# Designing a Minibinder Against a CENP-V/GFA Domain Protein

The target was a CENP-V/GFA domain-containing protein from Gammaproteobacteria, and the sequence used may represent a single domain of it. Its binding site consisted mainly of β-strands and neighboring loops, with hydrophobic, polar and charged side chains all present.

Target sequence: MADVKYPISGSCQCGGVSYQLLAAPKAVVACHCRECQKLSTSAFSITAFVEEENIRFNGPLASWSRVADSGNVNDAAFCPTCGNRIYHYSKAQPGIIKLKPSNLDDTRIINPTRHVWVS

Starting sequence of the 66-residue minibinder: SRVMRVLEKYFDLMAADPSRAGFERNAAEYLREYERMRGSFSDREKEEYMFYFKILRIAFFDDFNQ

Folding the sequences together gives this model.
């Protein structure tokens, strides 16, 4: 596998939102739980866990909030024009961006190394 | 890195027993291992270790990908 040269960019389907990822994610994980299936409309959702200082967003983002079973509020950021989900964030885990990385221009890093909630 | 290897270990342990009790036991052990190793860690390694603890909590305790 060729080495990824950072920064790498991504964008929503319509191009109205873009971002630059400045360094490799700390982890890339697939989640198979029912909520992840609903949000991704897929058998699983992929998340790249990145430090907030290592990613920059441009363009308009809408959000909606969900209270998790833990009581933590989790915000989902998405493009208001095309609906593409971009990242999740919670103040309960400050400094962590839960990036939905499948909209990266270079997809070599989106392959998860771990799968959770498979059964 | 040595911190990444510990993350990988605890992902596997928590995935093998994803119950609330399993998480609590493995999380306690993760933190005990930190106490054993922290004397040899740089400031960056300490920060990274605790960043990974947050990831483990998200994945196995705080309803992942909400």
């Amino acid at each position: 596998m060729a080495d990824v040269k950072y920064p790498i960019s991504g964008s929503c389907q319509c191009g109205g939102v873009s971002y630059q990822l400045l360094a490799a994610p700390k982890a890339v994980v697939a989640c198979h739980c029912r909520e992840c299936q609903k949000l991704s409309t897929s058998a699983f959702s992929i998340t790249a866990f990145v430090e907030e200082e290592n990613i920059r967003f441009n363009g308009p983002l809408a959000s909606w909030s969900r209270v998790a079973d833990s009581g933590n509020v989790n915000d989902a950021a998405f493009c208001p024009t095309c609906g593409n989900r971009i990242y999740h964030y919670s103040k309960a885990q400050p400094g962590i961006i839960k990036l939905k990385p499948s909209n990266l221009d270079d997809t070599r890093i989106i392959n998860p190394t771990r799968h959770v909630w498979v059964s | 890195s040595r911190v990444m290897r510990v993350l990988e270990k605890y992902f596997d342990l928590m995935a093998a027993d994803p119950s609330r009790a399993g998480f609590e036991r493995n999380a306690a052990e993760y933190l005990r291992e930190y106490e054993r190793m922290r004397g040899s860690f740089s400031d960056r390694e300490k920060e990274e270790y605790m960043f990974y603890f947050k990831i483990l909590r998200i994945a196995f305790f705080d309803d992942f990908n909400q």

All structures and binding outcomes here were predicted in silico, not measured.

In the starting complex, the binder's first helix lay against Val29, Arg114 and Val116 of the target. Its third helix ran past target Lys26, Phe49 and Ile96, and its C-terminal tail reached the region around target Ala68. Each variant was built from, and compared with, the best design so far, called the parent.

## Step 1: D12R

Computationally, the binder carrying D12R bound less favorably than the parent. Asp12, in the binder's first helix, had formed a salt bridge with target Arg114. The variant could not be placed reliably, so its contacts were unknown, but the charge reversal probably replaced an attraction with a repulsion. The starting design remained the parent.

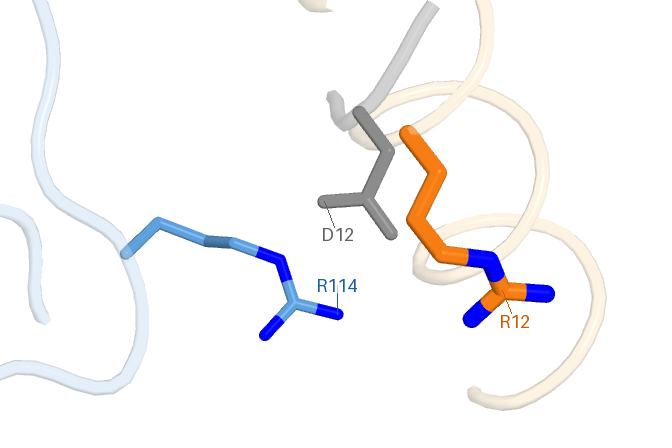
D12R beside target Arg114, with the old side chain in gray, the new one in orange and the target residue in blue. Dashes in these pictures mark polar contacts in a single prediction; the discussion ignores those that don't recur across predictions.

## Step 2: E47K

The predicted consequence of E47K was stronger binding. Glu47, in the binder's third helix, had made no lasting contact, whereas lysine formed a salt bridge with Glu53 in a target loop. A positive charge presumably suited this acidic part of the site, and the variant improved even though binder Glu8 lost touch with target Arg114. E47K was carried forward.

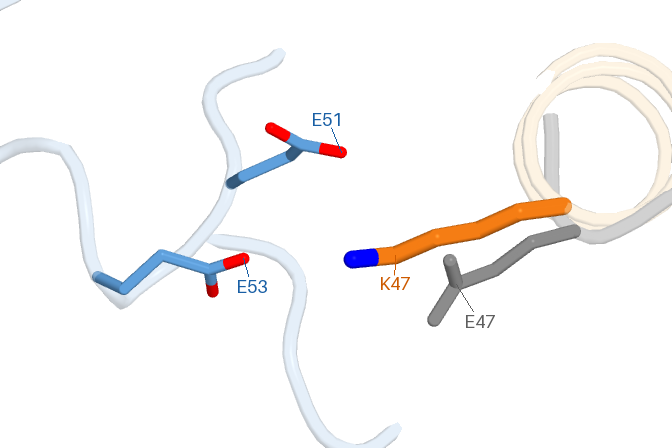
E47K with target Glu51 and Glu53.

## Step 3: F61Y

Versus the parent, F61Y was predicted to bind about equally well. Phe61, at the end of the binder's third helix, had rested against target Ser70, while tyrosine found no stable partner. In the tail, binder Asp63 gained a hydrogen bond to the backbone of target Asp69, and binder Asn65 met target Cys36. The added hydroxyl apparently offered no net advantage, and Phe61 was retained.

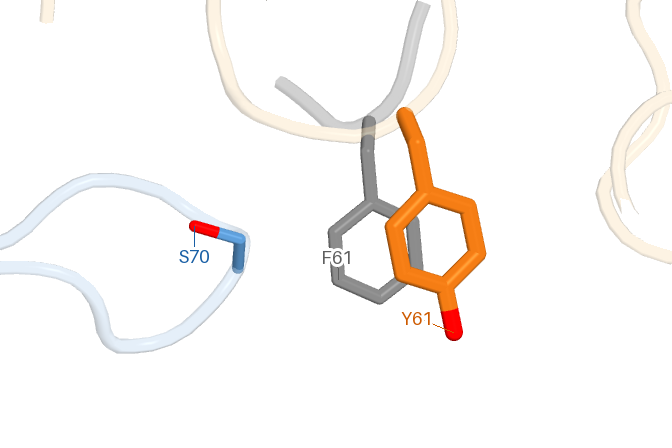
F61Y beside target Ser70.

## Step 4: D63T

In the calculations, the binder carrying D63T bound far less favorably than the parent. Asp63, in the binder's tail, had hydrogen-bonded to target Ser70 and Gln93; with threonine, no dependable binding arrangement emerged. Threonine is neutral and branches close to the backbone, so the loss of the carboxylate, a change in tail shape or both may have been responsible. The mutation was discarded.

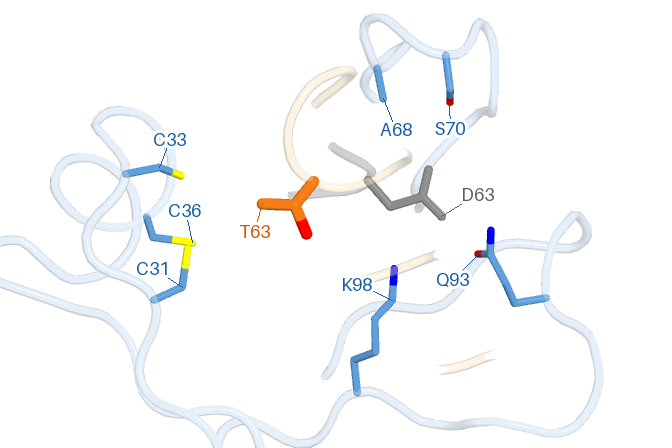
D63T laid onto the parent's pose, with target residues including Ser70, Gln93 and Lys98.

## Step 5: I55R/A59M/Q66Y

The computed consequence of I55R/A59M/Q66Y was greatly weakened binding. In the parent's third helix, Ile55 had lain against target Phe49, and the backbone of Ala59 had hydrogen-bonded to target Trp117. The binder's terminal Gln66 had touched target Glu35, Arg66, Ala68 and Asp69.

The variant's position on the target was uncertain. Putting a charged arginine into a hydrophobic contact was one plausible cause of the decline, but the three mutations were not tested separately. None was kept.

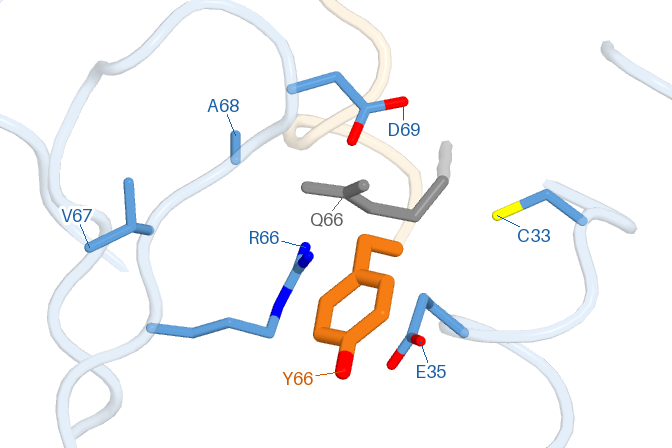
Q66Y laid onto the parent's pose, with target residues including Glu35, Arg66, Ala68 and Asp69.

## Step 6: D12E/F51M/D62V

Relative to the parent, D12E/F51M/D62V was predicted to bind far worse. Binder Asp12 had paired with target Arg114, and binder Phe51, in the third helix, had nestled among target Lys26, Val50, Glu51 and Ile96. Asp62, in the binder's tail, had sat near the like-charged target Asp69.

No trustworthy complex was obtained for the variant. Any relief of repulsion by valine may have been outweighed by the loss of the aromatic ring or the altered reach of the acid at position 12, although valine itself could also have been harmful. The parent was unchanged.

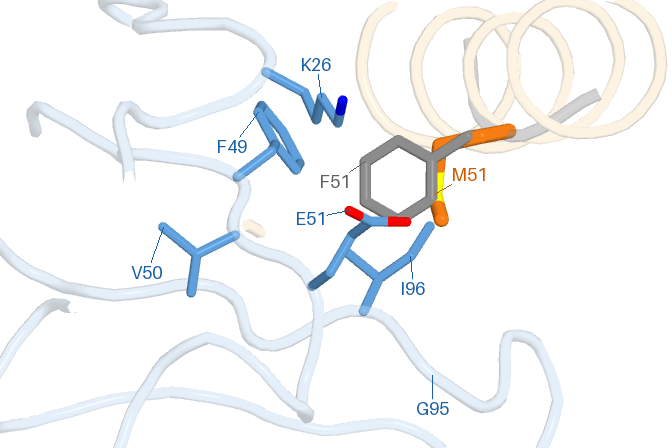
F51M among target Lys26, Phe49, Val50, Glu51, Gly95 and Ile96.

## Step 7: E48D

As modelled, the binder carrying E48D bound more favorably than the parent. The shorter acid in the third helix preserved the salt bridge to target Lys26, although it lay near the negative charge of target Glu51. Meanwhile, binder Arg44 formed a salt bridge with that glutamate, and binder Phe51 gained contact with target Phe49. The benefit may therefore have come from these neighboring adjustments. E48D joined E47K in the parent.

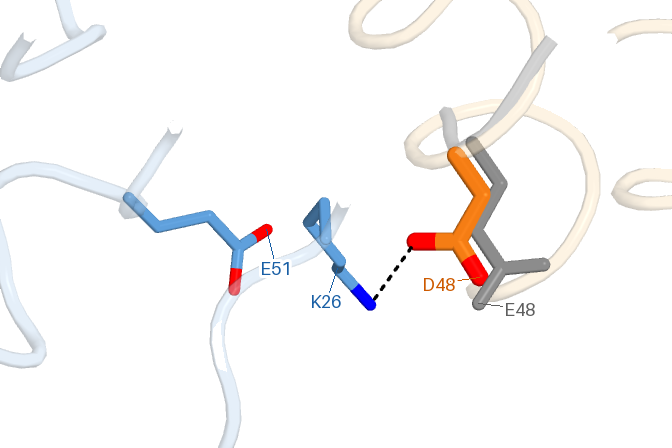
E48D with target Lys26 and Glu51.

## Step 8: L7Y

The expected consequence of L7Y was strengthened binding. Leu7, in the binder's first helix, had not engaged the target consistently, but the longer tyrosine reached target Ala27. Binder Phe11 also gained contacts with target Val29 and His115, and binder Glu8 again touched target Arg114. The aromatic ring may thus have helped seat the helix against the strands. L7Y was carried forward.

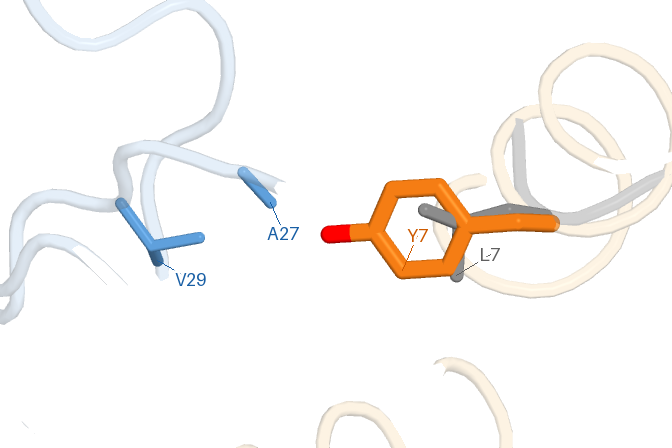
L7Y with target Ala27 and Val29.

## Step 9: A15Q/I58E/A59I

Versus the parent, A15Q/I58E/A59I was predicted to bind better. In the binder's first helix, Ala15 had lacked a stable contact, whereas glutamine hydrogen-bonded to the backbone of target His115. In its third helix, Ile58 had touched target Phe49, Gln93, Ile96 and Lys98. Glutamate gave up Ile96 but still lay against Phe49 and Lys98, adding a hydrogen bond to Gln93 and a salt bridge with Lys98.

Binder Ala59 had only grazed target Val116 and Trp117. Isoleucine fitted against the hydrophobic patch of target Val29, Phe49 and Val116, and its backbone hydrogen-bonded to Trp117. Binder Lys54 and Arg57 also gained hydrogen bonds to target Gln93, while binder Tyr7, Glu8 and Phe11 lost contact with target Ala27, Arg114 and His115, respectively.

Fuller hydrophobic packing and new polar bonds could both have contributed, so no single mutation could be credited. All three were kept.

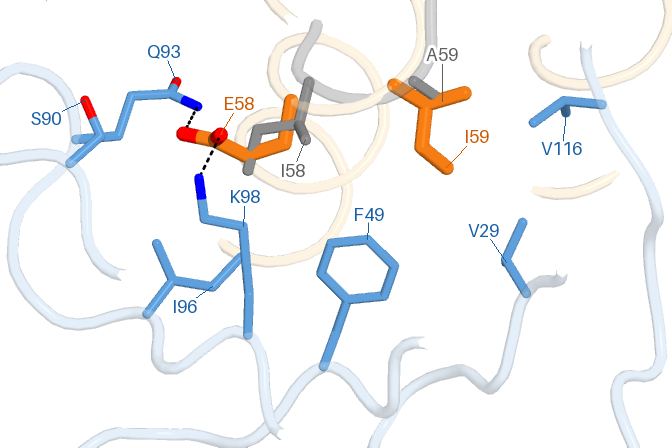
I58E and A59I with target residues including Val29, Phe49, Gln93, Lys98 and Val116.

## Step 10: I55V

Computationally, the binder carrying I55V bound comparably to the parent. Valine maintained this third-helix position's contact with target Phe49, and binder Phe51 came to touch the same ring. A branched hydrophobic side chain one carbon smaller evidently sufficed, but with no clear gain, Ile55 stayed.

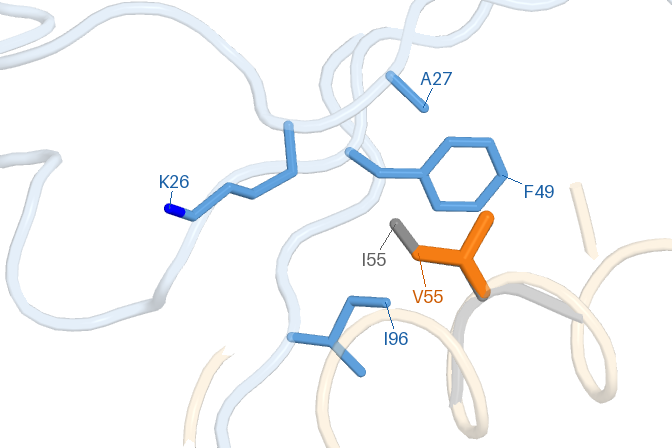
I55V with target Lys26, Ala27, Phe49 and Ile96.

## Step 11: E8W

The predicted effect of E8W was weaker binding. Glu8, in the binder's first helix, had merely brushed target Arg114, while tryptophan lay against both Thr113 and Arg114 of the target. These added contacts did not explain the decline, and the mutation was dropped.

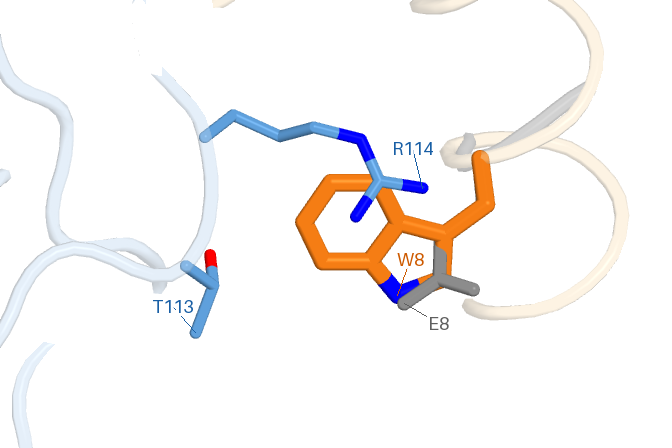
E8W beside target Thr113 and Arg114.

## Step 12: E58S

Compared with the parent, E58S was expected to bind about as well. The short serine in the third helix scarcely reached target Phe49, Gln93 and Lys98, forfeiting glutamate's hydrogen bond and salt bridge. Binder Lys54 and Arg57 also lost their hydrogen bonds to target Gln93, and binder Asp62 left target Ala68.

In exchange, binder Glu8 formed a salt bridge with target Arg114, binder Phe51 met target Phe49, and the backbone of binder Asp62 hydrogen-bonded to target Ser70. Either these gains compensated or the glutamate's bonds had contributed little overall. The parent kept Glu58.

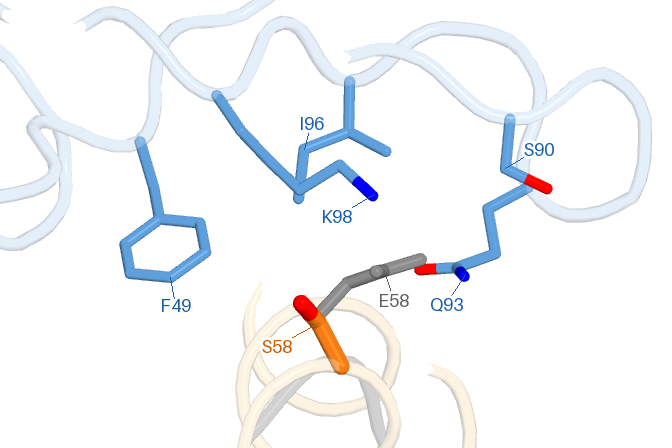
E58S with target Phe49, Ser90, Gln93, Ile96 and Lys98.

## Step 13: K47T/F51W/Y52L

As computed, the binder carrying K47T/F51W/Y52L bound far less favorably than the parent. All three positions lay in the binder's third helix. Thr47 lost the salt bridge to target Glu53, and Leu52 still touched target Lys26 but lacked tyrosine's hydrogen bond to its backbone. Trp51 kept the phenylalanine's contacts and added target Phe49, yet binder Lys54 lost its hydrogen bonds to target Gln93 and Pro94.

New contacts from binder Tyr7, Glu8 and Gln15 did not rescue the variant. The lost polar bonds, perhaps with crowding by tryptophan, offered a likely explanation, although the individual effects were unresolved. The parent was retained.

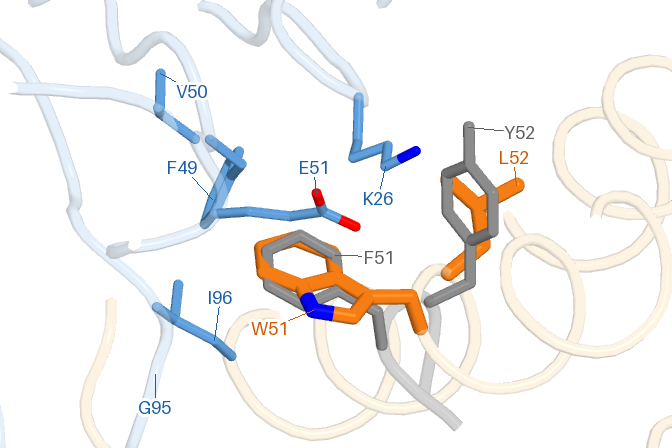
F51W and Y52L with target residues including Lys26, Phe49, Glu51 and Ile96.

## Step 14: F61L

The modelled consequence of F61L was preserved binding. Leucine lost the contact that binder Phe61 had made with target Ser70, while binder Tyr7 regained target Ala27. Together with the tyrosine variant in step 3, this suggested that the contact at the end of the third helix mattered little. F61L was not adopted.

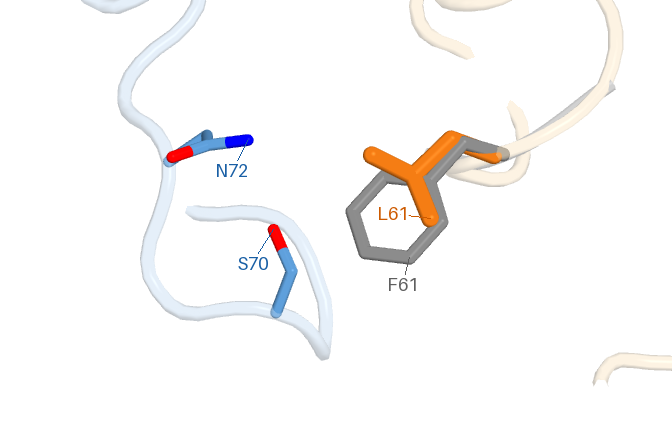
F61L with target Ser70 and Asn72.

## Step 15: D63E

Versus the parent, D63E was predicted to bind about equally well. In this parent, Asp63 of the tail formed a salt bridge with target Arg66; glutamate instead hydrogen-bonded to target Ser119. Binder Glu58 settled against target Gln93, while binder Arg57 lost its hydrogen bond there. The contrast with threonine, albeit in an earlier parent, suggested that an acidic side chain mattered more than its exact partner. Asp63 stayed.

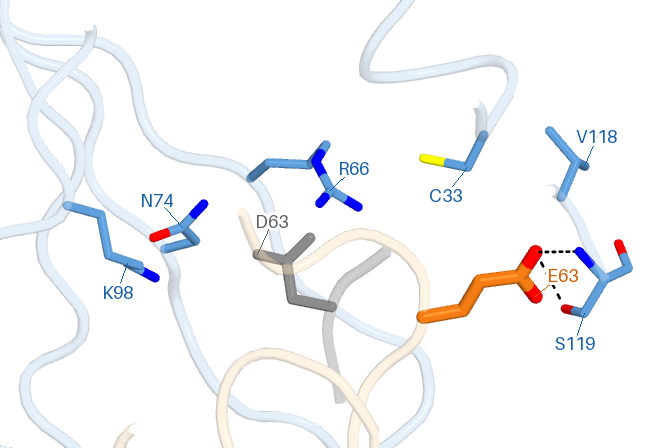
D63E with target residues including Arg66, Lys98 and Ser119.

## Step 16: Q15E

Computationally, the binder carrying Q15E bound much like the parent. Glutamate in the first helix lost glutamine's hydrogen bond to the backbone of target His115 and only skimmed that strand. Binder Phe60 lost contact with target Val116, while binder Glu8 gained a salt bridge with target Arg114. The hydrogen bond thus appeared dispensable or replaceable, but Gln15 was retained.

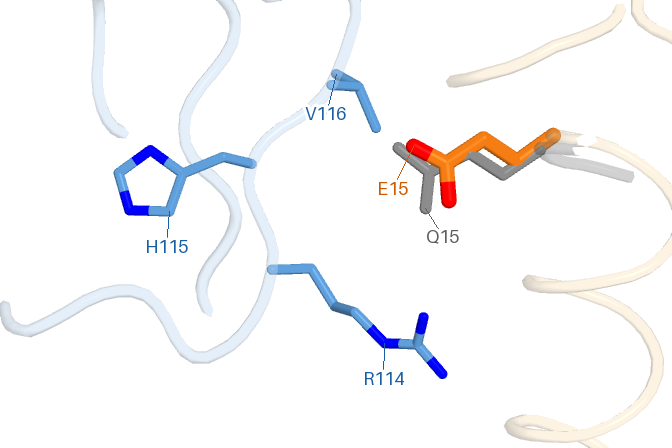
Q15E beside target Arg114, His115 and Val116.

## The resulting design

The best design was the variant from step 9, carrying L7Y/A15Q/E47K/E48D/I58E/A59I. It was predicted to bind far better than the starting design, and its interface was modelled with confidence.

Final sequence: SRVMRVYEKYFDLMQADPSRAGFERNAAEYLREYERMRGSFSDREKKDYMFYFKILREIFFDDFNQ

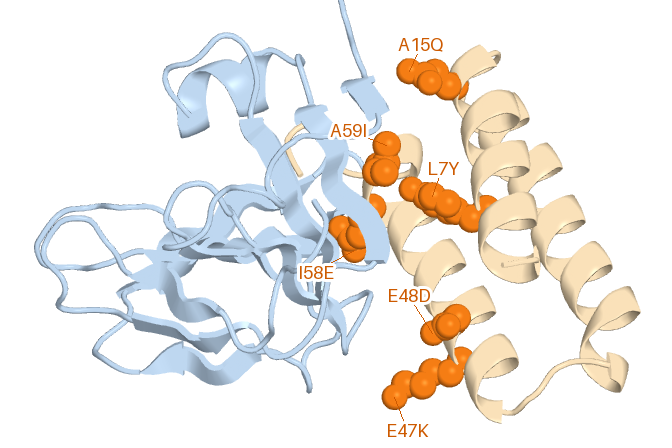
The final complex, with the target in pale blue, the binder in pale orange and the side chains that differ from the start as orange spheres.

## What this target wanted from a binder

The predictions favored a hydrophobic center, with binder Phe11, Phe51, Ile55 and Ile59 covering target Val29, Phe49, Ile96 and Val116. Valine also served at binder position 55, and tyrosine was preferred to leucine at position 7. Ile59 arrived in a favorable combination but was never tested alone.

Around this center, they favored complementary charges on the binder: aspartate at 12 for target Arg114, lysine at 47 for target Glu53, and aspartate at 48 for target Lys26. Either acid suited tail position 63. Binder positions 15, 58 and 61 were more permissive, accepting glutamate, serine, and tyrosine or leucine, respectively.

The predictions argued against arginine at binder position 12, tryptophan at 8 and especially threonine at 63. They also strongly disfavored the combinations that put arginine at 55 or replaced Phe51, although the accompanying mutations may have shared or caused those losses.